Variants of a minibinder against glutaredoxin 2

The starting design was a 64-residue minibinder that sat against glutaredoxin 2 from Gammaproteobacteria, using its first helix and the turn out of its second. Nothing was measured at the bench: the structures and all effects on binding were computed.

Target sequence: MNTSSTRLILYHTAGCHLCDEARQLLTRIPEITVEEVEIGDDPLLTERYGTRIPVLLQPESGLTLDWPFTLQAIQQWIGPIQ

Starting design: SRRMERKIARFISYILQYMLGQGVRLDRRLVTEISRHHIDTWFPVSDEAKERIIRMVIHTILGQ

Structure prediction before any mutation:
């Protein structure tokens, strides 16, 4: 089996129910690895992402996907890498 | 919890402090409206918790 996992970052903050919804969607995609980054204790991350959370980032490309997004939107945004 | 309420207040205060740095004028009414909007958007809490959070944000931003 020659498959690779797509690495994503989820910008979130504790207590955020929309971030919980994003997390649930991400659990339905078996080919990804998600690193969660808490923004609430970082004023620069809060400035950049605080009104946009939850936000997904592809760290290698710098591409972001802002809420709202569906499972299909995530899958299309990631793209078919082979 | 009261720890979570303090975290939420800090989060919203960072957003409002950024707005102040950009030259946005904030009074008590506007701070209240913005805070309520952000709480309703991201942090579903009781009405009592919401009022405690808003009071904390007003104190932080306006010294009231």
């Amino acid at each position: 089996m020659n498959t690779s996992s797509t690495r994503l970052i989820l910008y979130h903050t504790a207590g955020c129910h929309l971030c919980d919804e994003a997390r649930q969607l991400l659990t339905r995609i078996p080919e990804i690895t998600v690193e969660e980054v808490e923004i609430g204790d970082d004023p620069l991350l809060t400035e950049r992402y605080g009104t946009r959370i939850p936000v997904l980032l592809q760290p290698e490309s710098g591409l972001t996907l802002d809420w709202p997004f569906t499972l299909q939107a995530i899958q299309q945004w990631i793209g078919p890498i082979q | 919890s009261r720890r979570m309420e303090r975290k939420i207040a800090r989060f919203i205060s960072y957003i409002l402090q950024y707005m102040l740095g950009q030259g946005v004028r904030l009074d008590r009414r506007l701070v209240t409206e913005i805070s309520r909007h952000h709480i309703d958007t991201w942090f579903p809490v009781s009405d009592e918790a919401k009022e405690r959070i808003i009071r904390m944000v007003i104190h932080t931003i306006l010294g009231q």

Along binder helix 1, M4, F11, Y14, I15 and Y18 covered a strip running from the target's T13–G15 loop to its helical residues P43, T46 and E47. Binder W42, at the end of helix 2, and loop residues F43 and P44 formed a second patch around target C16 and H17. Each variant was made from the working design, the best one up to that point, and compared with it.

1. Y14S shortened a helix 1 tyrosine that lay against target P43 and T46. The mutation was predicted to destabilize the complex. No reliable pose emerged, but serine was probably too small to cover the proline and threonine as the ring had.

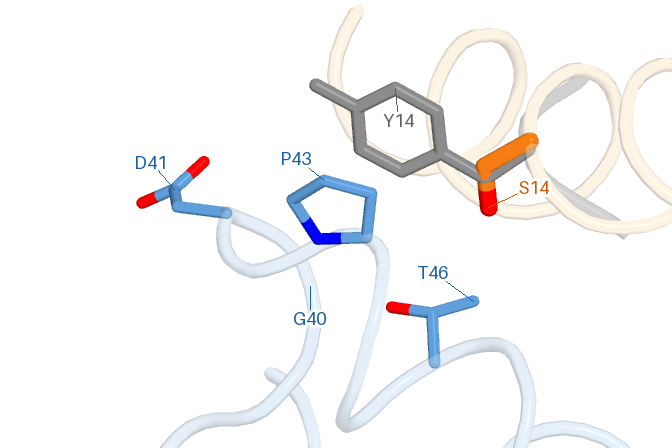
Y14S overlaid on the earlier pose, with the old side chain gray, the new one orange and target G40, D41, P43 and T46 blue. These views use one predicted model apiece and draw its polar contacts as dashes; the text follows the consensus of the predictions, so the two can differ.

2. F11Y added a hydroxyl to the helix 1 ring nestled among target T13, I39, G40, T46, G50 and I53. This was predicted to be harmful, and the binder's placement became uncertain. The pocket may have offered the hydroxyl neither room nor a hydrogen-bond partner.

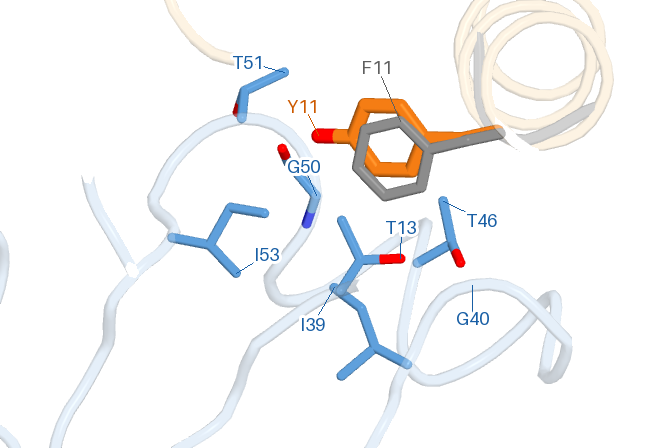
F11Y overlaid on the earlier pose, among target T13, I39, T46 and I53.

3. Y14Q+I15E changed neighbors on helix 1: the tyrosine on target P43 and T46, and the isoleucine on target G50 and T51. Together they were predicted to destabilize the complex, with no dependable pose. Trading nonpolar packing for an amide and a charge was the likely cost, though their shares could not be separated.

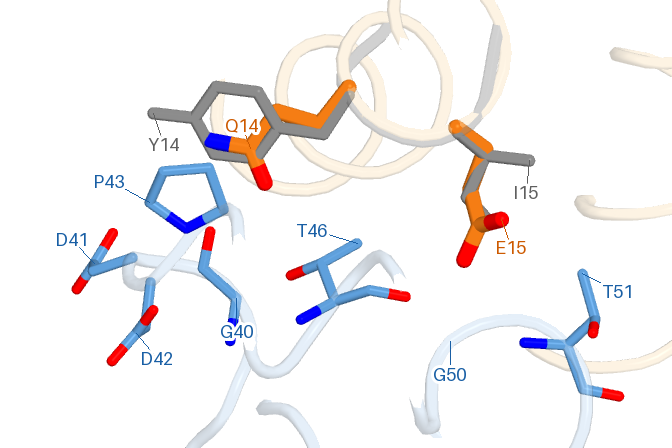
Y14Q+I15E overlaid on the earlier pose, near target P43, T46, G50 and T51.

4. Y18H replaced the helix 1 tyrosine resting on target E47. The swap was predicted to be harmless but no improvement, and was not kept. Histidine still lay against E47 and also hydrogen-bonded to it, while binder M4 lost touch with target G15. The gains and losses may have cancelled.

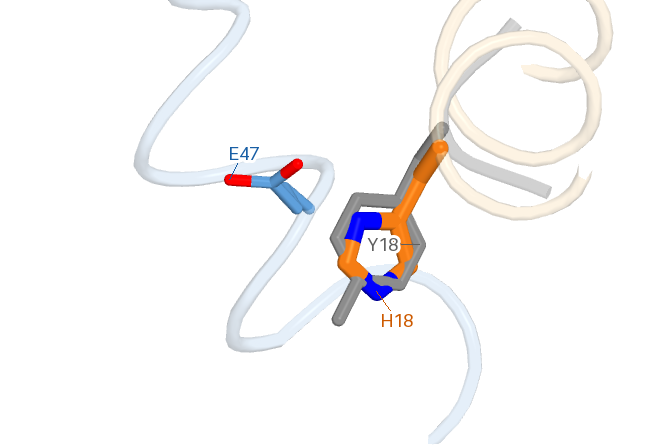
Y18H beside target E47.

5. I15V trimmed one carbon from the isoleucine touching target G50 and T51. The prediction was a less stable complex, without a well-defined arrangement. Glycine has no side chain to meet a partner halfway, so the extra reach of isoleucine may have mattered.

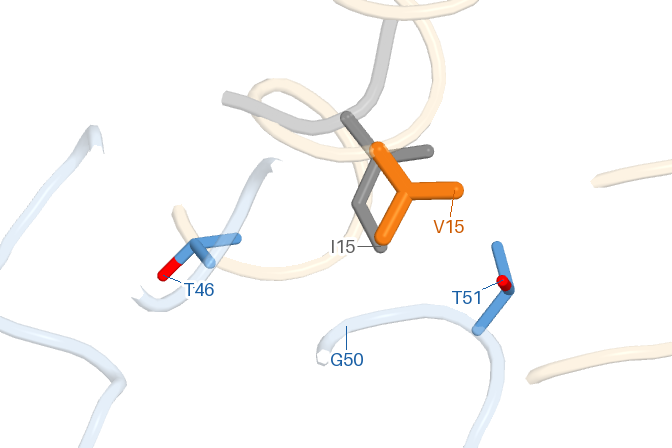
I15V with target T46, G50 and T51.

6. F11D+F43V removed two binder rings, one from the pocket lined by target I39 and I53, the other from the loop covering target T13, G15 and C16. The pair was predicted to be harmful, and the binder could not be placed reliably. Burying aspartate was probably costly, and valine may also have covered too little surface.

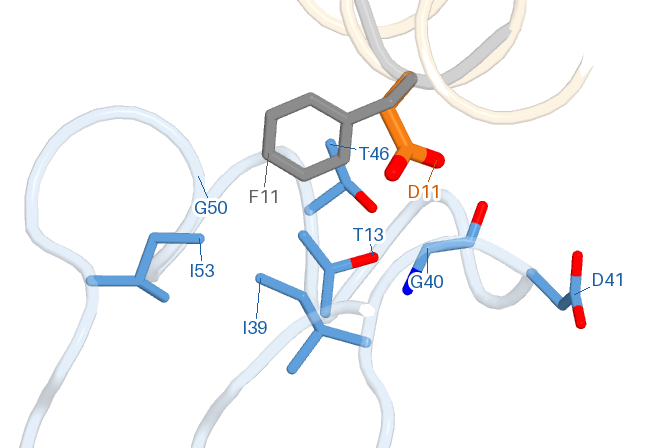
F11D overlaid on the earlier pose, among target T13, I39, T46 and I53.

7. Y14H put a different aromatic ring where the binder's tyrosine met target P43 and T46. It was predicted to destabilize the complex and left the contacts uncertain. The smaller, more polar imidazole presumably made a poorer cover for the proline.

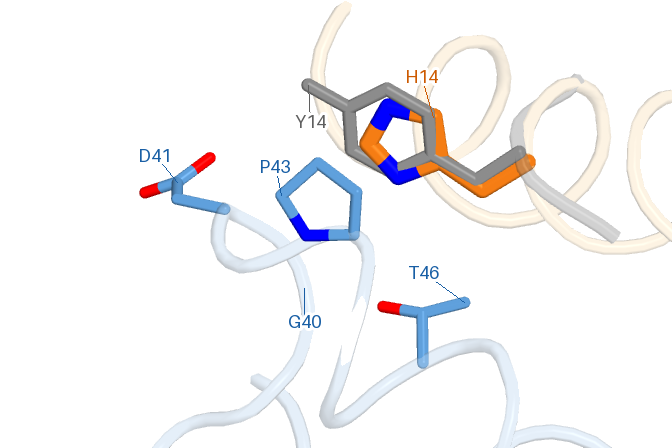
Y14H near target G40, D41, P43 and T46.

8. Q22R+W42L changed a helix 1 glutamine with no steady target contact, along with the helix 2 tryptophan. That tryptophan touched target C16, T51 and I53, and hydrogen-bonded to the I53 backbone and, through its own backbone, to target H17. The combination was predicted to be harmful. With no trustworthy pose and neither mutation tested alone, the cause remained open.

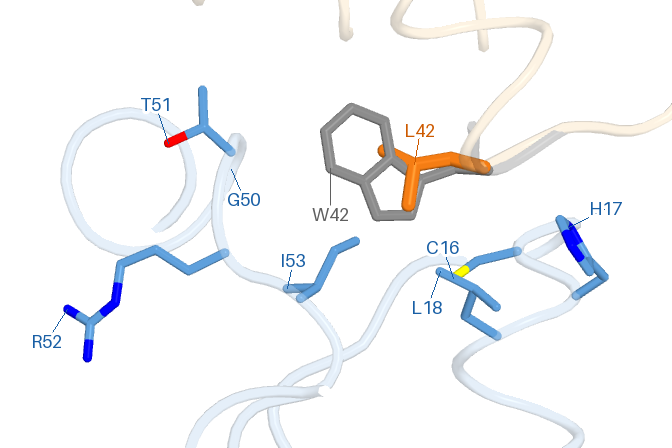
W42L among target C16, H17, T51 and I53.

9. F43Q placed an amide in the binder loop where phenylalanine covered target T13, G15 and C16. A destabilized complex was predicted, with no settled geometry. A flexible polar chain was probably a poor substitute for a flat ring against these small residues.

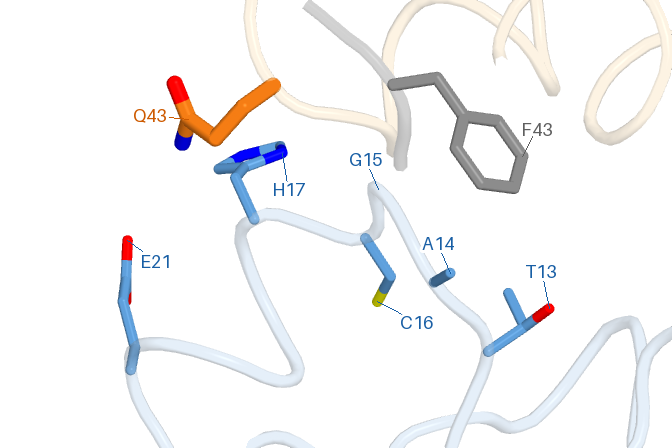
F43Q overlaid on the earlier pose, beside target T13, G15 and C16.

10. M4L exchanged the methionine early in helix 1, which touched target A14 and G15. It was predicted to stabilize the complex and entered the working design. Leucine kept the same partners, while binder Y14 gained target D42 and binder W42 lost target C16. The contacts gave no clear explanation, though the less flexible leucine may have been easier to hold in place.

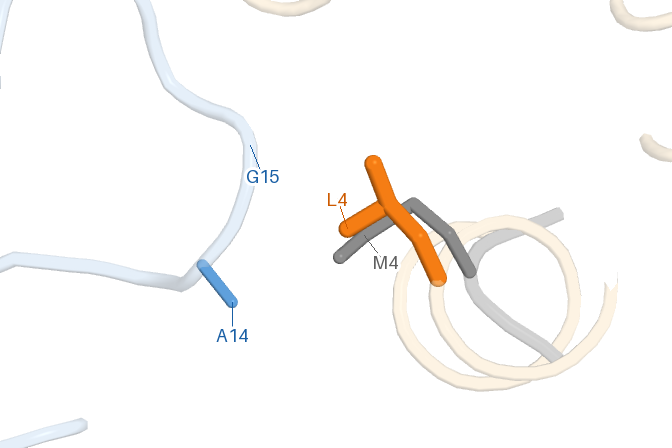
M4L against target A14 and G15.

11. P44R replaced the binder's loop proline, which leaned on target H17. This was predicted to stabilize the complex greatly and was carried forward with M4L. Arginine still lay against H17. Binder T41 gained a backbone hydrogen bond to that histidine as binder W42 lost one; W42 also regained target C16, and binder I15 lost a contact with target T46. Removing proline's constraint may have let the loop settle better, although the arginine itself could have contributed.

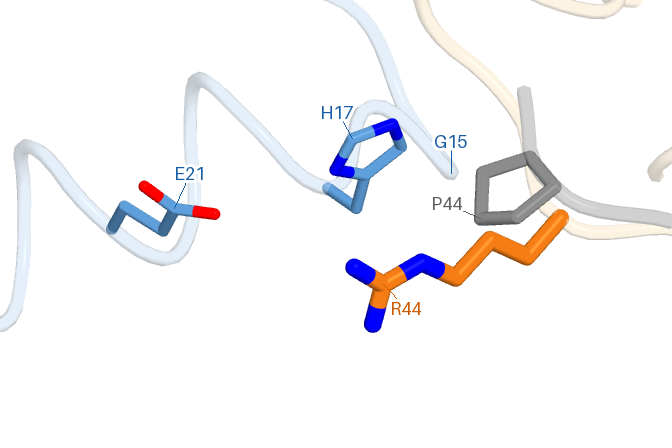
P44R with target G15, H17 and E21.

12. W42D+F43Y altered both rings of the second patch. The tryptophan now touched target C16, L18, G50, T51 and I53 and hydrogen-bonded to the H17 and I53 backbones, while the phenylalanine covered target T13, G15 and C16. The variant was predicted to be very harmful and had no convincing pose. A carboxylate in largely nonpolar surroundings was a plausible cause, but the added hydroxyl could not be cleared.

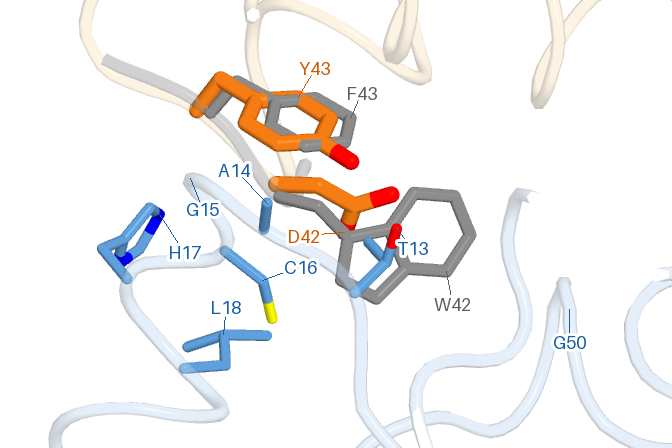
W42D+F43Y overlaid on the earlier pose, near target T13, G15, C16, H17 and L18.

13. T41R lengthened the helix 2 residue whose backbone hydrogen-bonded to target H17. Predicted stability was essentially unchanged, so threonine stayed. Arginine preserved that bond and added one to the backbone of target T51. The new bond perhaps only repaid the cost of ordering a long, well-solvated side chain.

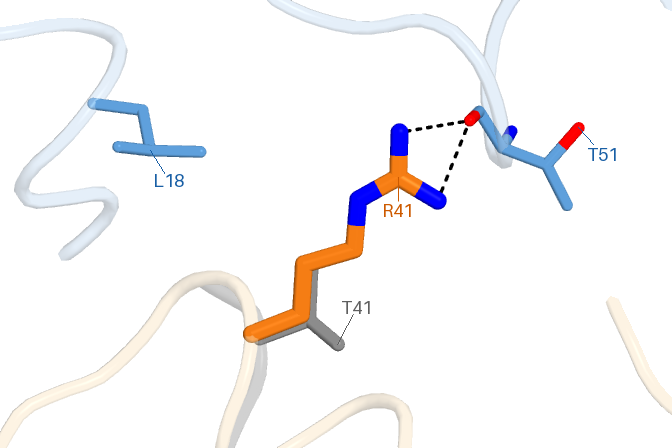
T41R near target L18 and T51.

14. F11E+Y14H changed the helix 1 phenylalanine in the pocket by target I39 and I53, and the tyrosine that now spanned target G40, D41, D42, P43 and T46. Strong destabilization was predicted, and no clear binding mode remained. Y14H had already been unfavorable alone in the starting design, and a charge in the pocket probably added to the damage.

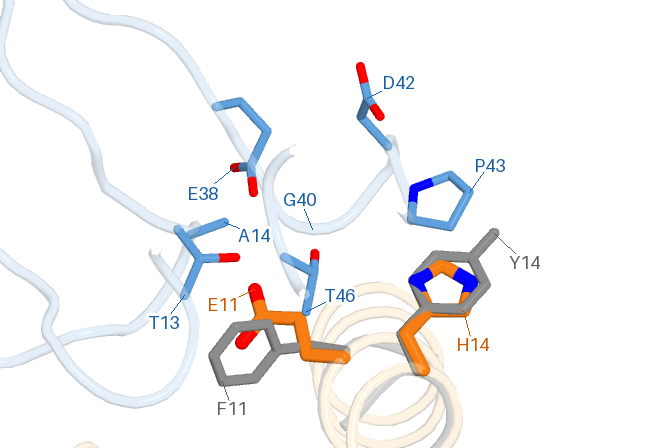
F11E+Y14H overlaid on the earlier pose, with target T13, G40, D42, P43 and T46.

15. W42S put a small polar residue at the end of helix 2, where tryptophan reached from target C16 and L18 across to G50, T51 and I53. It was predicted to be very harmful. The new contacts could not be assigned, but the result suggested that this position needed some nonpolar bulk.

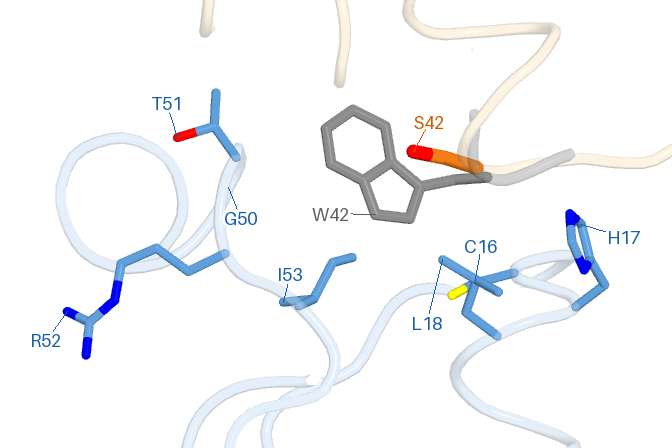
W42S among target C16, H17, L18, T51 and I53.

16. G21R+W42L replaced a helix 1 glycine that had no steady target contact, and the same tryptophan between target C16 and I53. The pair was predicted to be helpful, and both joined the working design. R21 formed a salt bridge with target E47. L42 kept the backbone-to-backbone bond with target H17 and the packing against I53 but gave up tryptophan's other contacts, and binder Y14 lost target D41. The salt bridge, perhaps with a steadier helix, may have driven the gain while leucine supplied enough bulk. Neither mutation was isolated, however, and the unfavorable W42L variant earlier had a different partner mutation and lacked M4L and P44R.

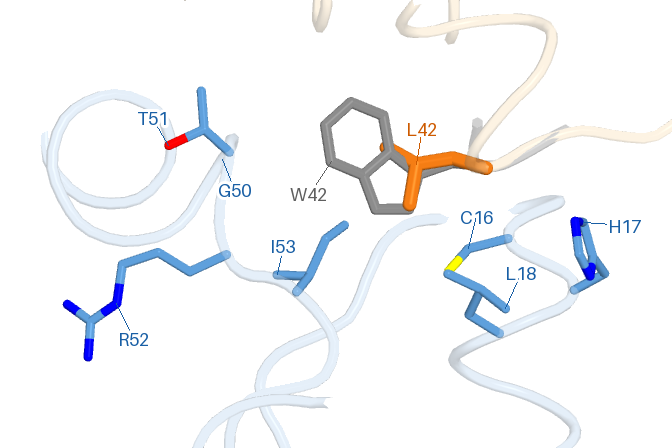
W42L with target C16, H17, L18, T51 and I53.

17. F11W+Y14N enlarged the binder's ring in the pocket by target I39 and I53, and shortened the tyrosine on target G40, D42, P43 and T46. The complex was predicted to be much less stable, with no reliable pose. Tryptophan may have overfilled the pocket, asparagine may have left the proline uncovered, or both.

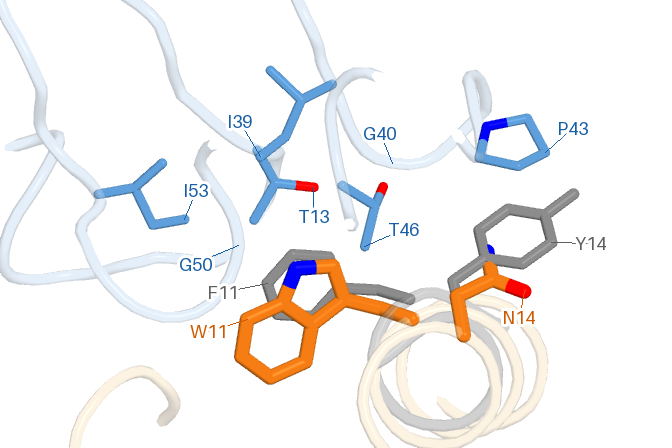
F11W+Y14N among target T13, I39, P43, T46 and I53.

The best design was variant 16, which carried M4L+G21R+W42L+P44R and was predicted to form a far more stable complex than the start, with a confidently modelled interface.

Final design: SRRLERKIARFISYILQYMLRQGVRLDRRLVTEISRHHIDTLFRVSDEAKERIIRMVIHTILGQ

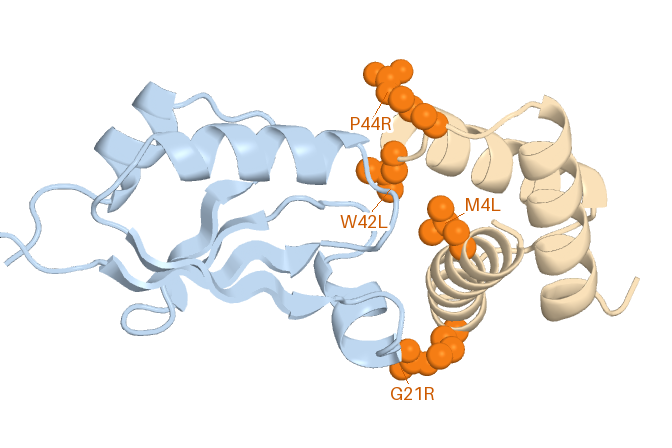
The final complex, with the target pale blue, the binder pale orange and the side chains that differ from the start as orange spheres.

Against this target, the predictions favored a closely fitted, largely nonpolar face on binder helix 1: leucine at 4 against target A14 and G15, phenylalanine at 11 in the pocket by target I39 and I53, tyrosine at 14 over target P43 and T46, and isoleucine at 15 against target G50 and T51. Polar chemistry suited the region around target E47, where binder position 18 accepted tyrosine or histidine and arginine at 21 supplied a salt bridge.

In the second patch, they favored backbone hydrogen bonds from binder positions 41 and 42 to target H17, phenylalanine at 43, and arginine over proline at 44, the largest predicted gain from one mutation. Position 41 took threonine or arginine, while 42 appeared to need a sizeable hydrophobic residue, either tryptophan or, in the final combination, leucine. The changes to avoid, on these predictions, were smaller or more polar residues at 14, 15 and 43, small polar ones at 42, and extra bulk or charge at 11, bearing in mind that several were seen only in pairs.